Scientist: How does the starting design sit? The target is an HTH MarR-type domain-containing protein from Paenibacillaceae: MNRNERLQSYMEKSIQHRKMWEAEWNRLNRMDLSILQTHLLSLLNKQGPLQSKDLVRQMSVTSGGVTMICDKLLSRGLIRRIRSDEQDRRAVYLEITDLGREETKTIDAVWEQVLANSFTTLTDAEIAMLEQIYSKLTANP

The starting design is a 67-residue minibinder: DPYKFIMAQLKVLLKVAKYLLKQKSDSGDSDDKQKYAESLLDYAEANPDDVDAVYKALEKILKILKS

Predicted complex (target, then binder):
């Protein structure tokens, strides 16, 4: 098998593997939160309060998409709206709540289980090799 | 964070797809399937955080590469 055929097979197997762990994530994630909703929580948890425009930019979704993601998180008390300290006109920020921080811990535990289940066929040496390979592949030129 | 895991893999997959499409273009004619695959890649590169759309584009590109 030549190099291009191996790369094509790598693409195919990577897409297949994503479908397998996504199914496991959907099975274990009974919090009824999407991957995008969990990522929004993570952004607020790490960066502190953000405006909708910051979320549009960082998540590459429309402003309507941010509104839909935020609606569920707001209704479940995982995030809240706050005003800017500077009191510029319509500066409204989104901030994670203590309940949201606890939910992020639950999400992290589910993700750890998904990883454990998705890589059970690999040895520790194979995991270490995979980490090294992806470190090379994700380095910026 | 599952999102970060996905984004790391997508970055690599987009590089591989781009390389393979260039190899196919250099070795053959620029037909309608090749042009379509290149437009899918352009869309995916412009919208890297739209995970579902990027994976759908990669699946279509892969189908074209295998034909």
């Amino acid at each position: 098998m030549n190099r291009n055929e191996r790369l094509q097979s790598y693409m195919e197997k990577s897409i297949q593997h994503r479908k397998m762990w996504e199914a496991e994530w959907n099975r274990l994630n009974r919090m009824d939160l999407s991957i995008l909703q969990t990522h929004l929580l993570s952004l607020l948890n790490k960066q502190g309060p953000l405006q909708s425009k910051d979320l549009v930019r960082q998540m590459s979704v429309t402003s309507g998409g941010v509104t839909m993601i935020c609606d569920k998180l707001l209704s479940r008390g995982l995030i809240r709206r706050i005003r800017s300290d500077e009191q510029d006109r319509r500066a409204v920020y989104l901030e994670i709540t203590d309940l949201g921080r606890e939910e992020t811990k639950t999400i992290d535990a589910v993700w750890e289980q998904v990883l454990a289940n998705s890589f059970t066929t690999l040895t520790d040496a194979e995991i270490a090799m995979l980490e090294q390979i992806y470190s090379k592949l994700t380095a910026n030129p | 964070d599952p999102y970060k895991f996905i984004m790391a893999q997508l970055k690599v997959l987009l590089k591989v797809a781009k390389y393979l499409l260039k190899q196919k273009s250099d070795s053959g004619d620029s037909d309608d399937k090749q042009k379509y695959a290149e437009s899918l890649l352009d869309y995916a590169e412009a919208n890297p955080d739209d995970v579902d759309a990027v994976y759908k584009a990669l699946e279509k590109i892969l189908k074209i590469l295998k034909s």

Colleague: The structures and outcomes here are all computed, not measured. Binder helix 1 runs from P2 and Y3, against target W25, I35, L36 and H39, to L20, against target N4, L7 and Q8. Binder helix 3 lies along target Q8 to K19, and the loop before it meets target S60.

Scientist: What does Y3->F + Q34->L + D49->G do?

Colleague: It is predicted to be beneficial and becomes the current lead. Without the hydroxyl, binder F3 keeps target L36 and H39 and trades I35 for M59. Binder G49 makes a backbone-to-backbone hydrogen bond with target S60, which binder P48 now also meets. Position 34 has no lasting target contact either way. The mutations came together, so they share the credit.

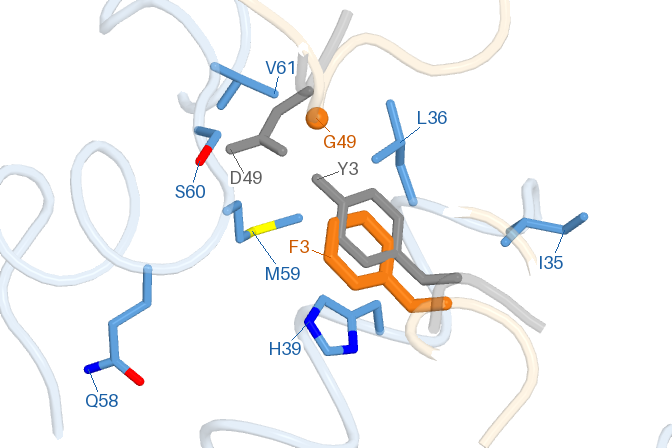
Y3->F and D49->G near target L36, H39, M59 and S60, with old side chains gray, new ones orange and target residues blue. The close-ups each come from a single predicted structure, whose polar contacts are dashed; the discussion ignores those that don't recur across predictions.

Scientist: And V16->A?

Colleague: It comes out ahead in the prediction and is carried forward. The binder's valine lay against target L7, Y10 and M11; alanine keeps only M11, while binder Y55 regains target I15. A smaller side chain may let the helices settle better, though binder Y19 loses its hydrogen bond to target N4.

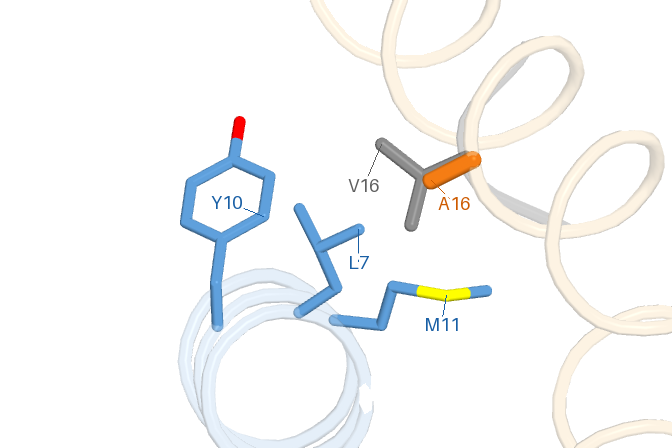
V16->A beside target L7, Y10 and M11.

Scientist: What about I6->T?

Colleague: It is predicted to be neutral, so the current lead stands. Isoleucine rested on target W21 and I35, which the smaller, polar threonine only grazes. Binder F3 picks up I35, perhaps compensating.

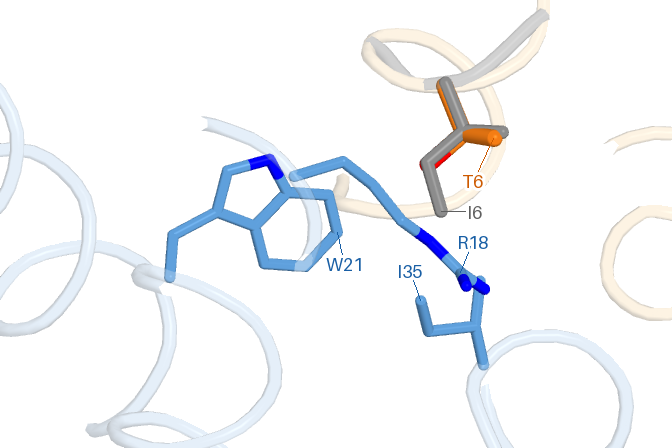
I6->T near target R18, W21 and I35.

Scientist: Suppose it comes as D1->S + I6->T + A8->V + N47->A?

Colleague: That design is a better predicted binder, and the current lead takes all four mutations. Binder V8 settles against target Y134, which alanine hardly reached, and binder Q9 gains a hydrogen bond to it. Binder S1 gives up the hydrogen bond to target H39, and position 47 remains peripheral. I6->T alone was neutral, so the Y134 contacts are a plausible, unisolated cause.

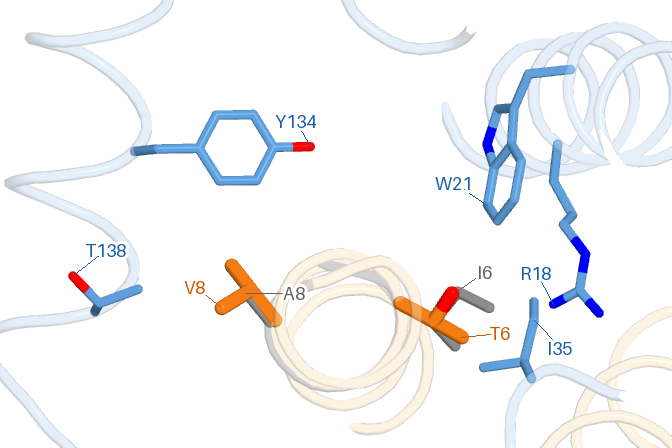
I6->T and A8->V with target W21, I35 and Y134.

Scientist: How does A47->F fare?

Colleague: The prediction is essentially unchanged, and A47 stays. The ring covers target V61 and T62, which alanine only brushed, but contact on this loop apparently adds little.

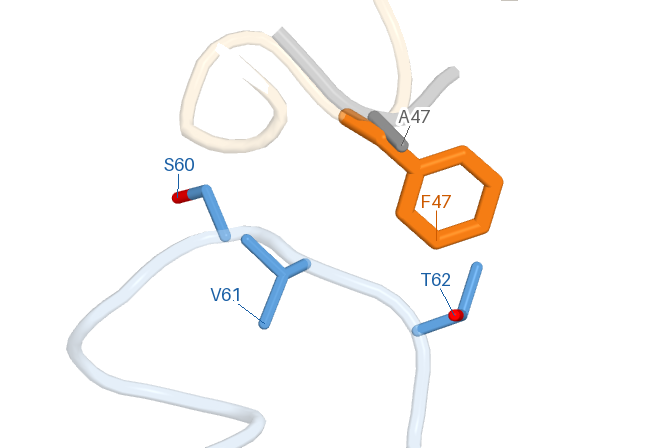
A47->F beside target S60, V61 and T62.

Scientist: And F3->M + L13->N + L20->M + D52->N?

Colleague: It is predicted to diminish binding. Binder M3 misses target M59, and M20 trades N4 for M11. Binder N13 replaces leucine's packing on target Y10, M11 and S14 with a hydrogen bond to S14. Binder N52 still hydrogen-bonds to target R18, but the salt bridge is gone. Any of these could contribute.

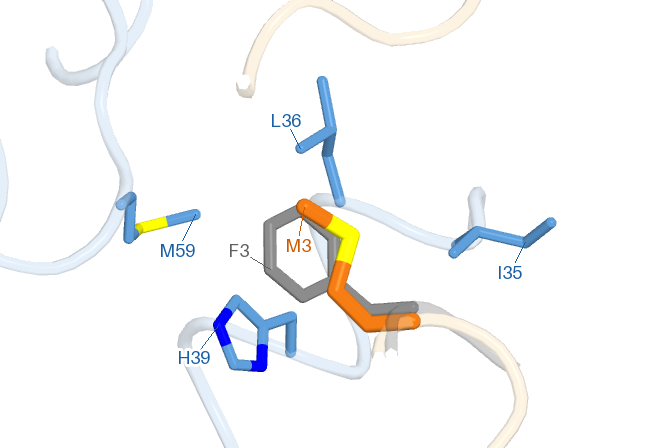
F3->M among target I35, L36, H39 and M59.

Scientist: What happens with L13->R + A47->D + E59->Q?

Colleague: It falls far behind in the prediction. Binder R13 hydrogen-bonds to target S14 but leaves Y10 and M11, putting a charge at a largely hydrophobic site. Binder Q59 keeps target I15 but loses the salt bridge to K19, while D47 remains marginal. Both lost packing and lost charge pairing are suspects.

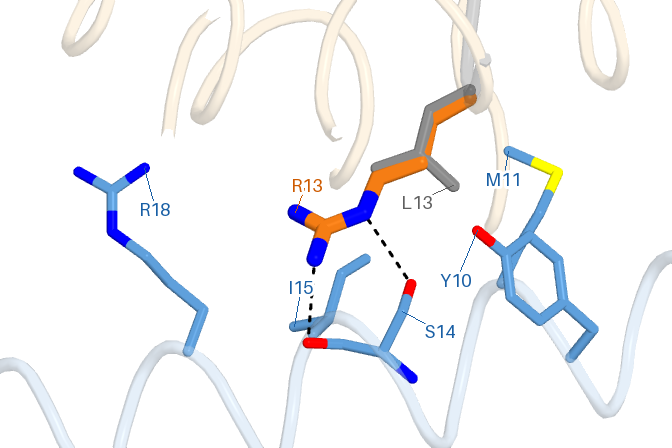
L13->R near target Y10, M11 and S14.

Scientist: Then S1->Q + L13->M + P48->Y?

Colleague: That is a much poorer predicted binder. Binder M13 is hydrophobic, yet shifts from target Y10 toward I15. Binder Y48 loses proline's close fit on target S60, and Q1, like serine, only skims the target. Shape at 13 or loop rigidity at 48 may matter; this design cannot separate them.

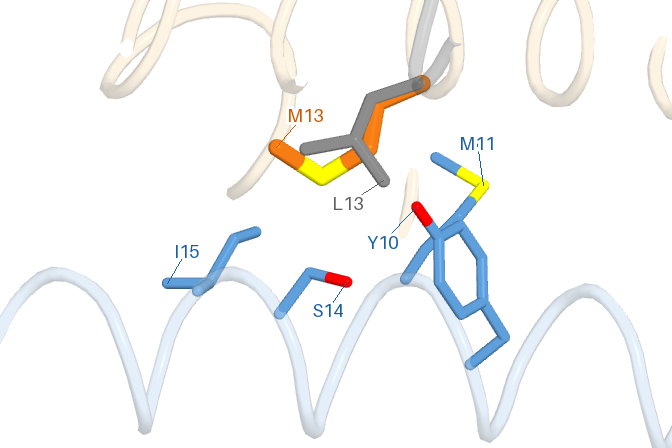
L13->M with target Y10, M11, S14 and I15.

Scientist: What of L65->M?

Colleague: It is level with the current lead by the score and isn't kept. Either side chain scarcely reaches target Q8, so the interface changes little.

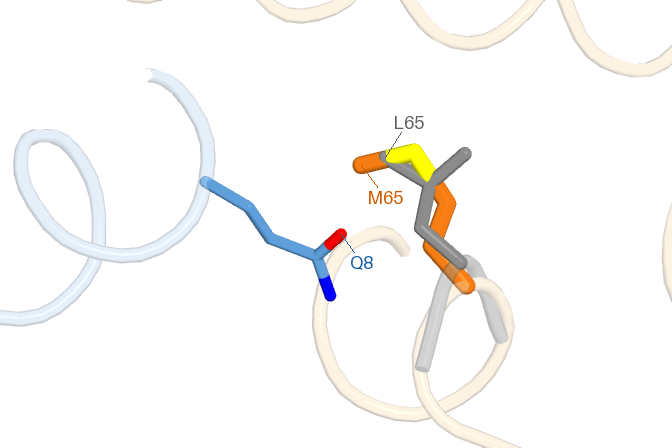
L65->M near target Q8.

Scientist: And P2->E?

Colleague: It is predicted to be deleterious. The binder's proline nestles among target W21, W25, I35 and W111. Glutamate gains a hydrogen bond to T38 but loses W21 and W25. This aromatic pocket probably suits a compact nonpolar ring better than a carboxylate.

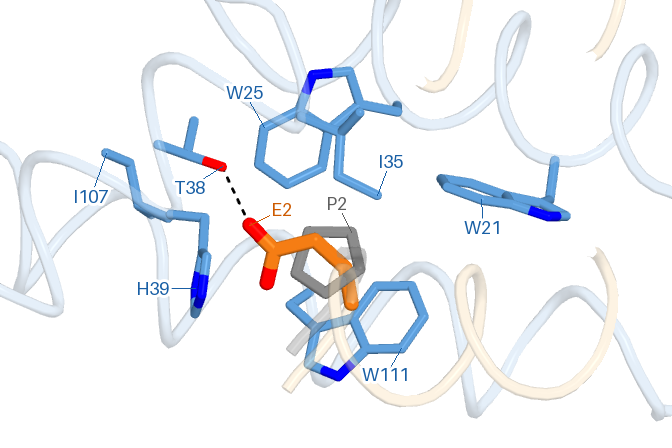
P2->E among target W21, W25, I35, T38 and W111.

Scientist: How about F3->N + K15->W + A47->Q?

Colleague: It is far inferior by the score. Binder N3 keeps target H39 but loses I35, L36 and M59, and its neighbours suffer: binder P2 loses W25 and I35, and F5 loses W111. Binder W15 gains target L7, while Q47 stays peripheral. Loosening at the start of helix 1 is a likely cause, though not isolated.

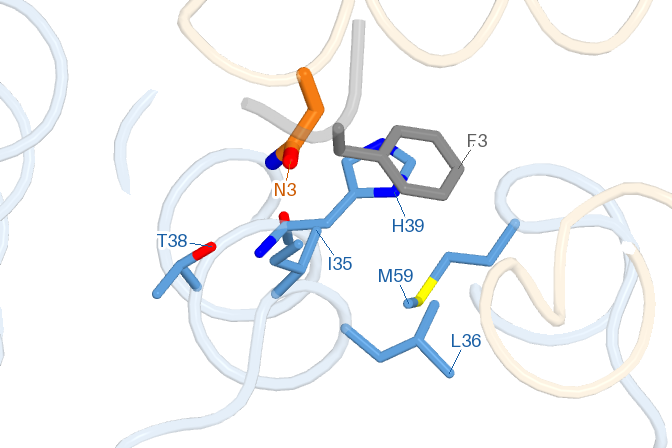
F3->N with target I35, L36, H39 and M59.

Scientist: What does L58->W do?

Colleague: It is predicted to be strongly deleterious. Tryptophan presses against target M11 and I15, which leucine hardly met, while binder L62 loses target Q8. The bulk may displace helix 3, but the contacts don't fully explain so large a drop.

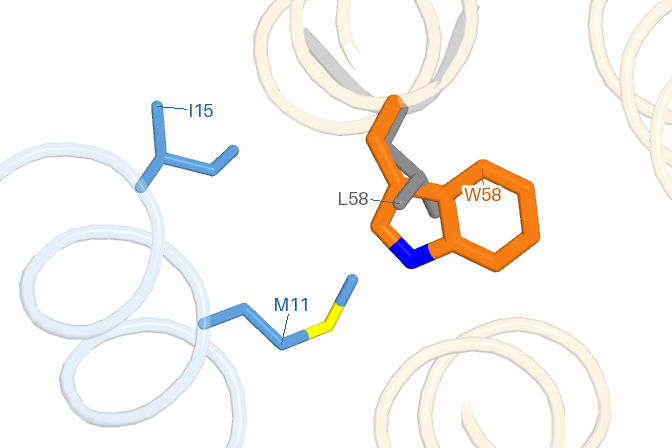
L58->W beside target M11 and I15.

Scientist: And S1->Y?

Colleague: It comes out behind in the prediction. Where serine only grazed target W111, tyrosine lies against T38, S42, I107 and D108 and hydrogen-bonds to D108. Those added contacts leave the decline unexplained.

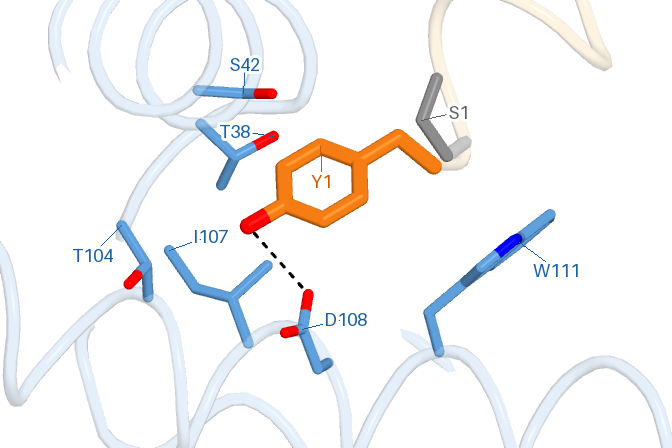
S1->Y near target T38, S42, I107 and D108.

Scientist: What about V51->Y?

Colleague: It is a poorer predicted binder. Valine only brushed target R18; tyrosine reaches I35 and L36 and hydrogen-bonds to H39. Meanwhile binder P2 loses target W25 and I35, and F3 loses I35. The ring seems to compete for a site that helix 1 already fills.

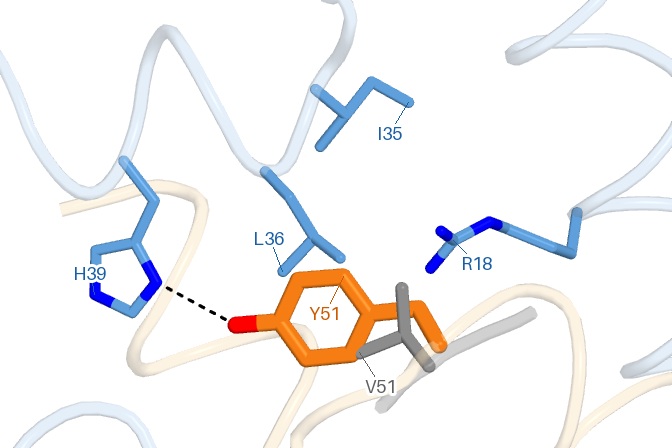
V51->Y with target I35, L36 and H39.

Scientist: And G49->W?

Colleague: It is predicted to be neutral, so glycine stays. Tryptophan still hydrogen-bonds to the backbone of target S60 and adds packing on L36, S60 and V61. But binder P48 loses S60, and binder D52 loses its salt bridge to target R18. Gains and losses may cancel.

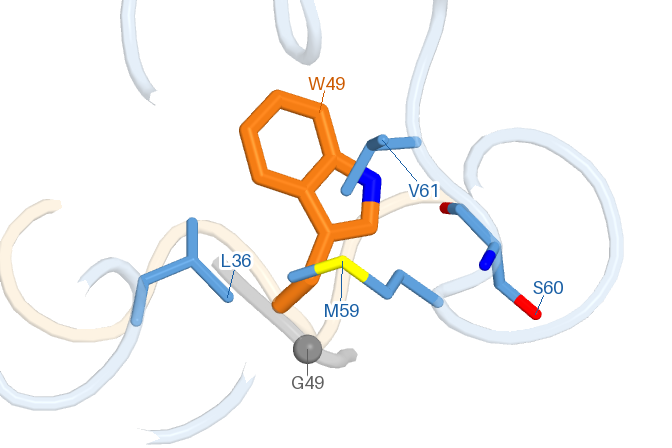
G49->W beside target L36, S60 and V61.

Scientist: How does F3->L + Q9->E + L13->D fare?

Colleague: It is predicted to diminish binding sharply. Binder L3 misses target M59, and E9 stays against Y134 without the hydrogen bond. Binder D13 hydrogen-bonds to target S14 but gives up Y10 and M11. Placing charges against nonpolar surface probably hurts, though the blame can't be divided.

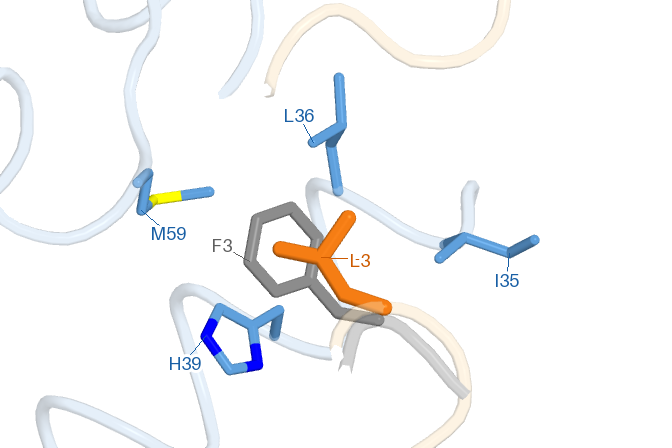
F3->L among target I35, L36, H39 and M59.

Scientist: Which design is best overall?

Colleague: The one carrying D1->S + Y3->F + I6->T + A8->V + V16->A + Q34->L + N47->A + D49->G. It is a far better predicted binder than the start, with a confidently modelled interface. Its sequence is: SPFKFTMVQLKVLLKAAKYLLKQKSDSGDSDDKLKYAESLLDYAEAAPGDVDAVYKALEKILKILKS

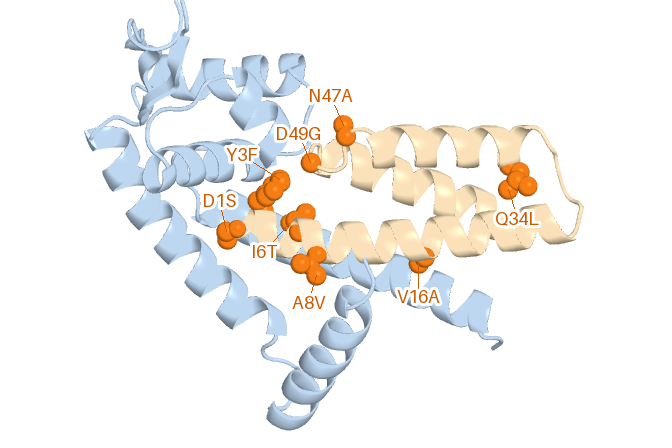
The final complex, with the target pale blue, the binder pale orange and side chains that differ from the start as orange spheres.

Scientist: So what does this target want from a binder?

Colleague: The predictions favor a closely fitted, mostly hydrophobic helix 1. Binder P2 and F5 meet the target's tryptophans, F3 covers I35, L36, H39 and M59, and V8, Q9 and V12 gather around Y134. Binder L13 lies on target Y10 and M11, a small A16 on M11, and Y19 and L20 on L7. Every design replacing F3 or L13 fell behind, though always with other mutations present.

On helix 3, the favored design packs Y55 and L62 against the target and pairs D52, E59 and K66 with target R18, K19 and E12. Binder positions 6, 47, 49 and 65 tolerate the single substitutions tried. The predictions argue against glutamate at 2, polar or charged residues at 13, and large aromatics at 1, 51 or 58, even when those add contacts.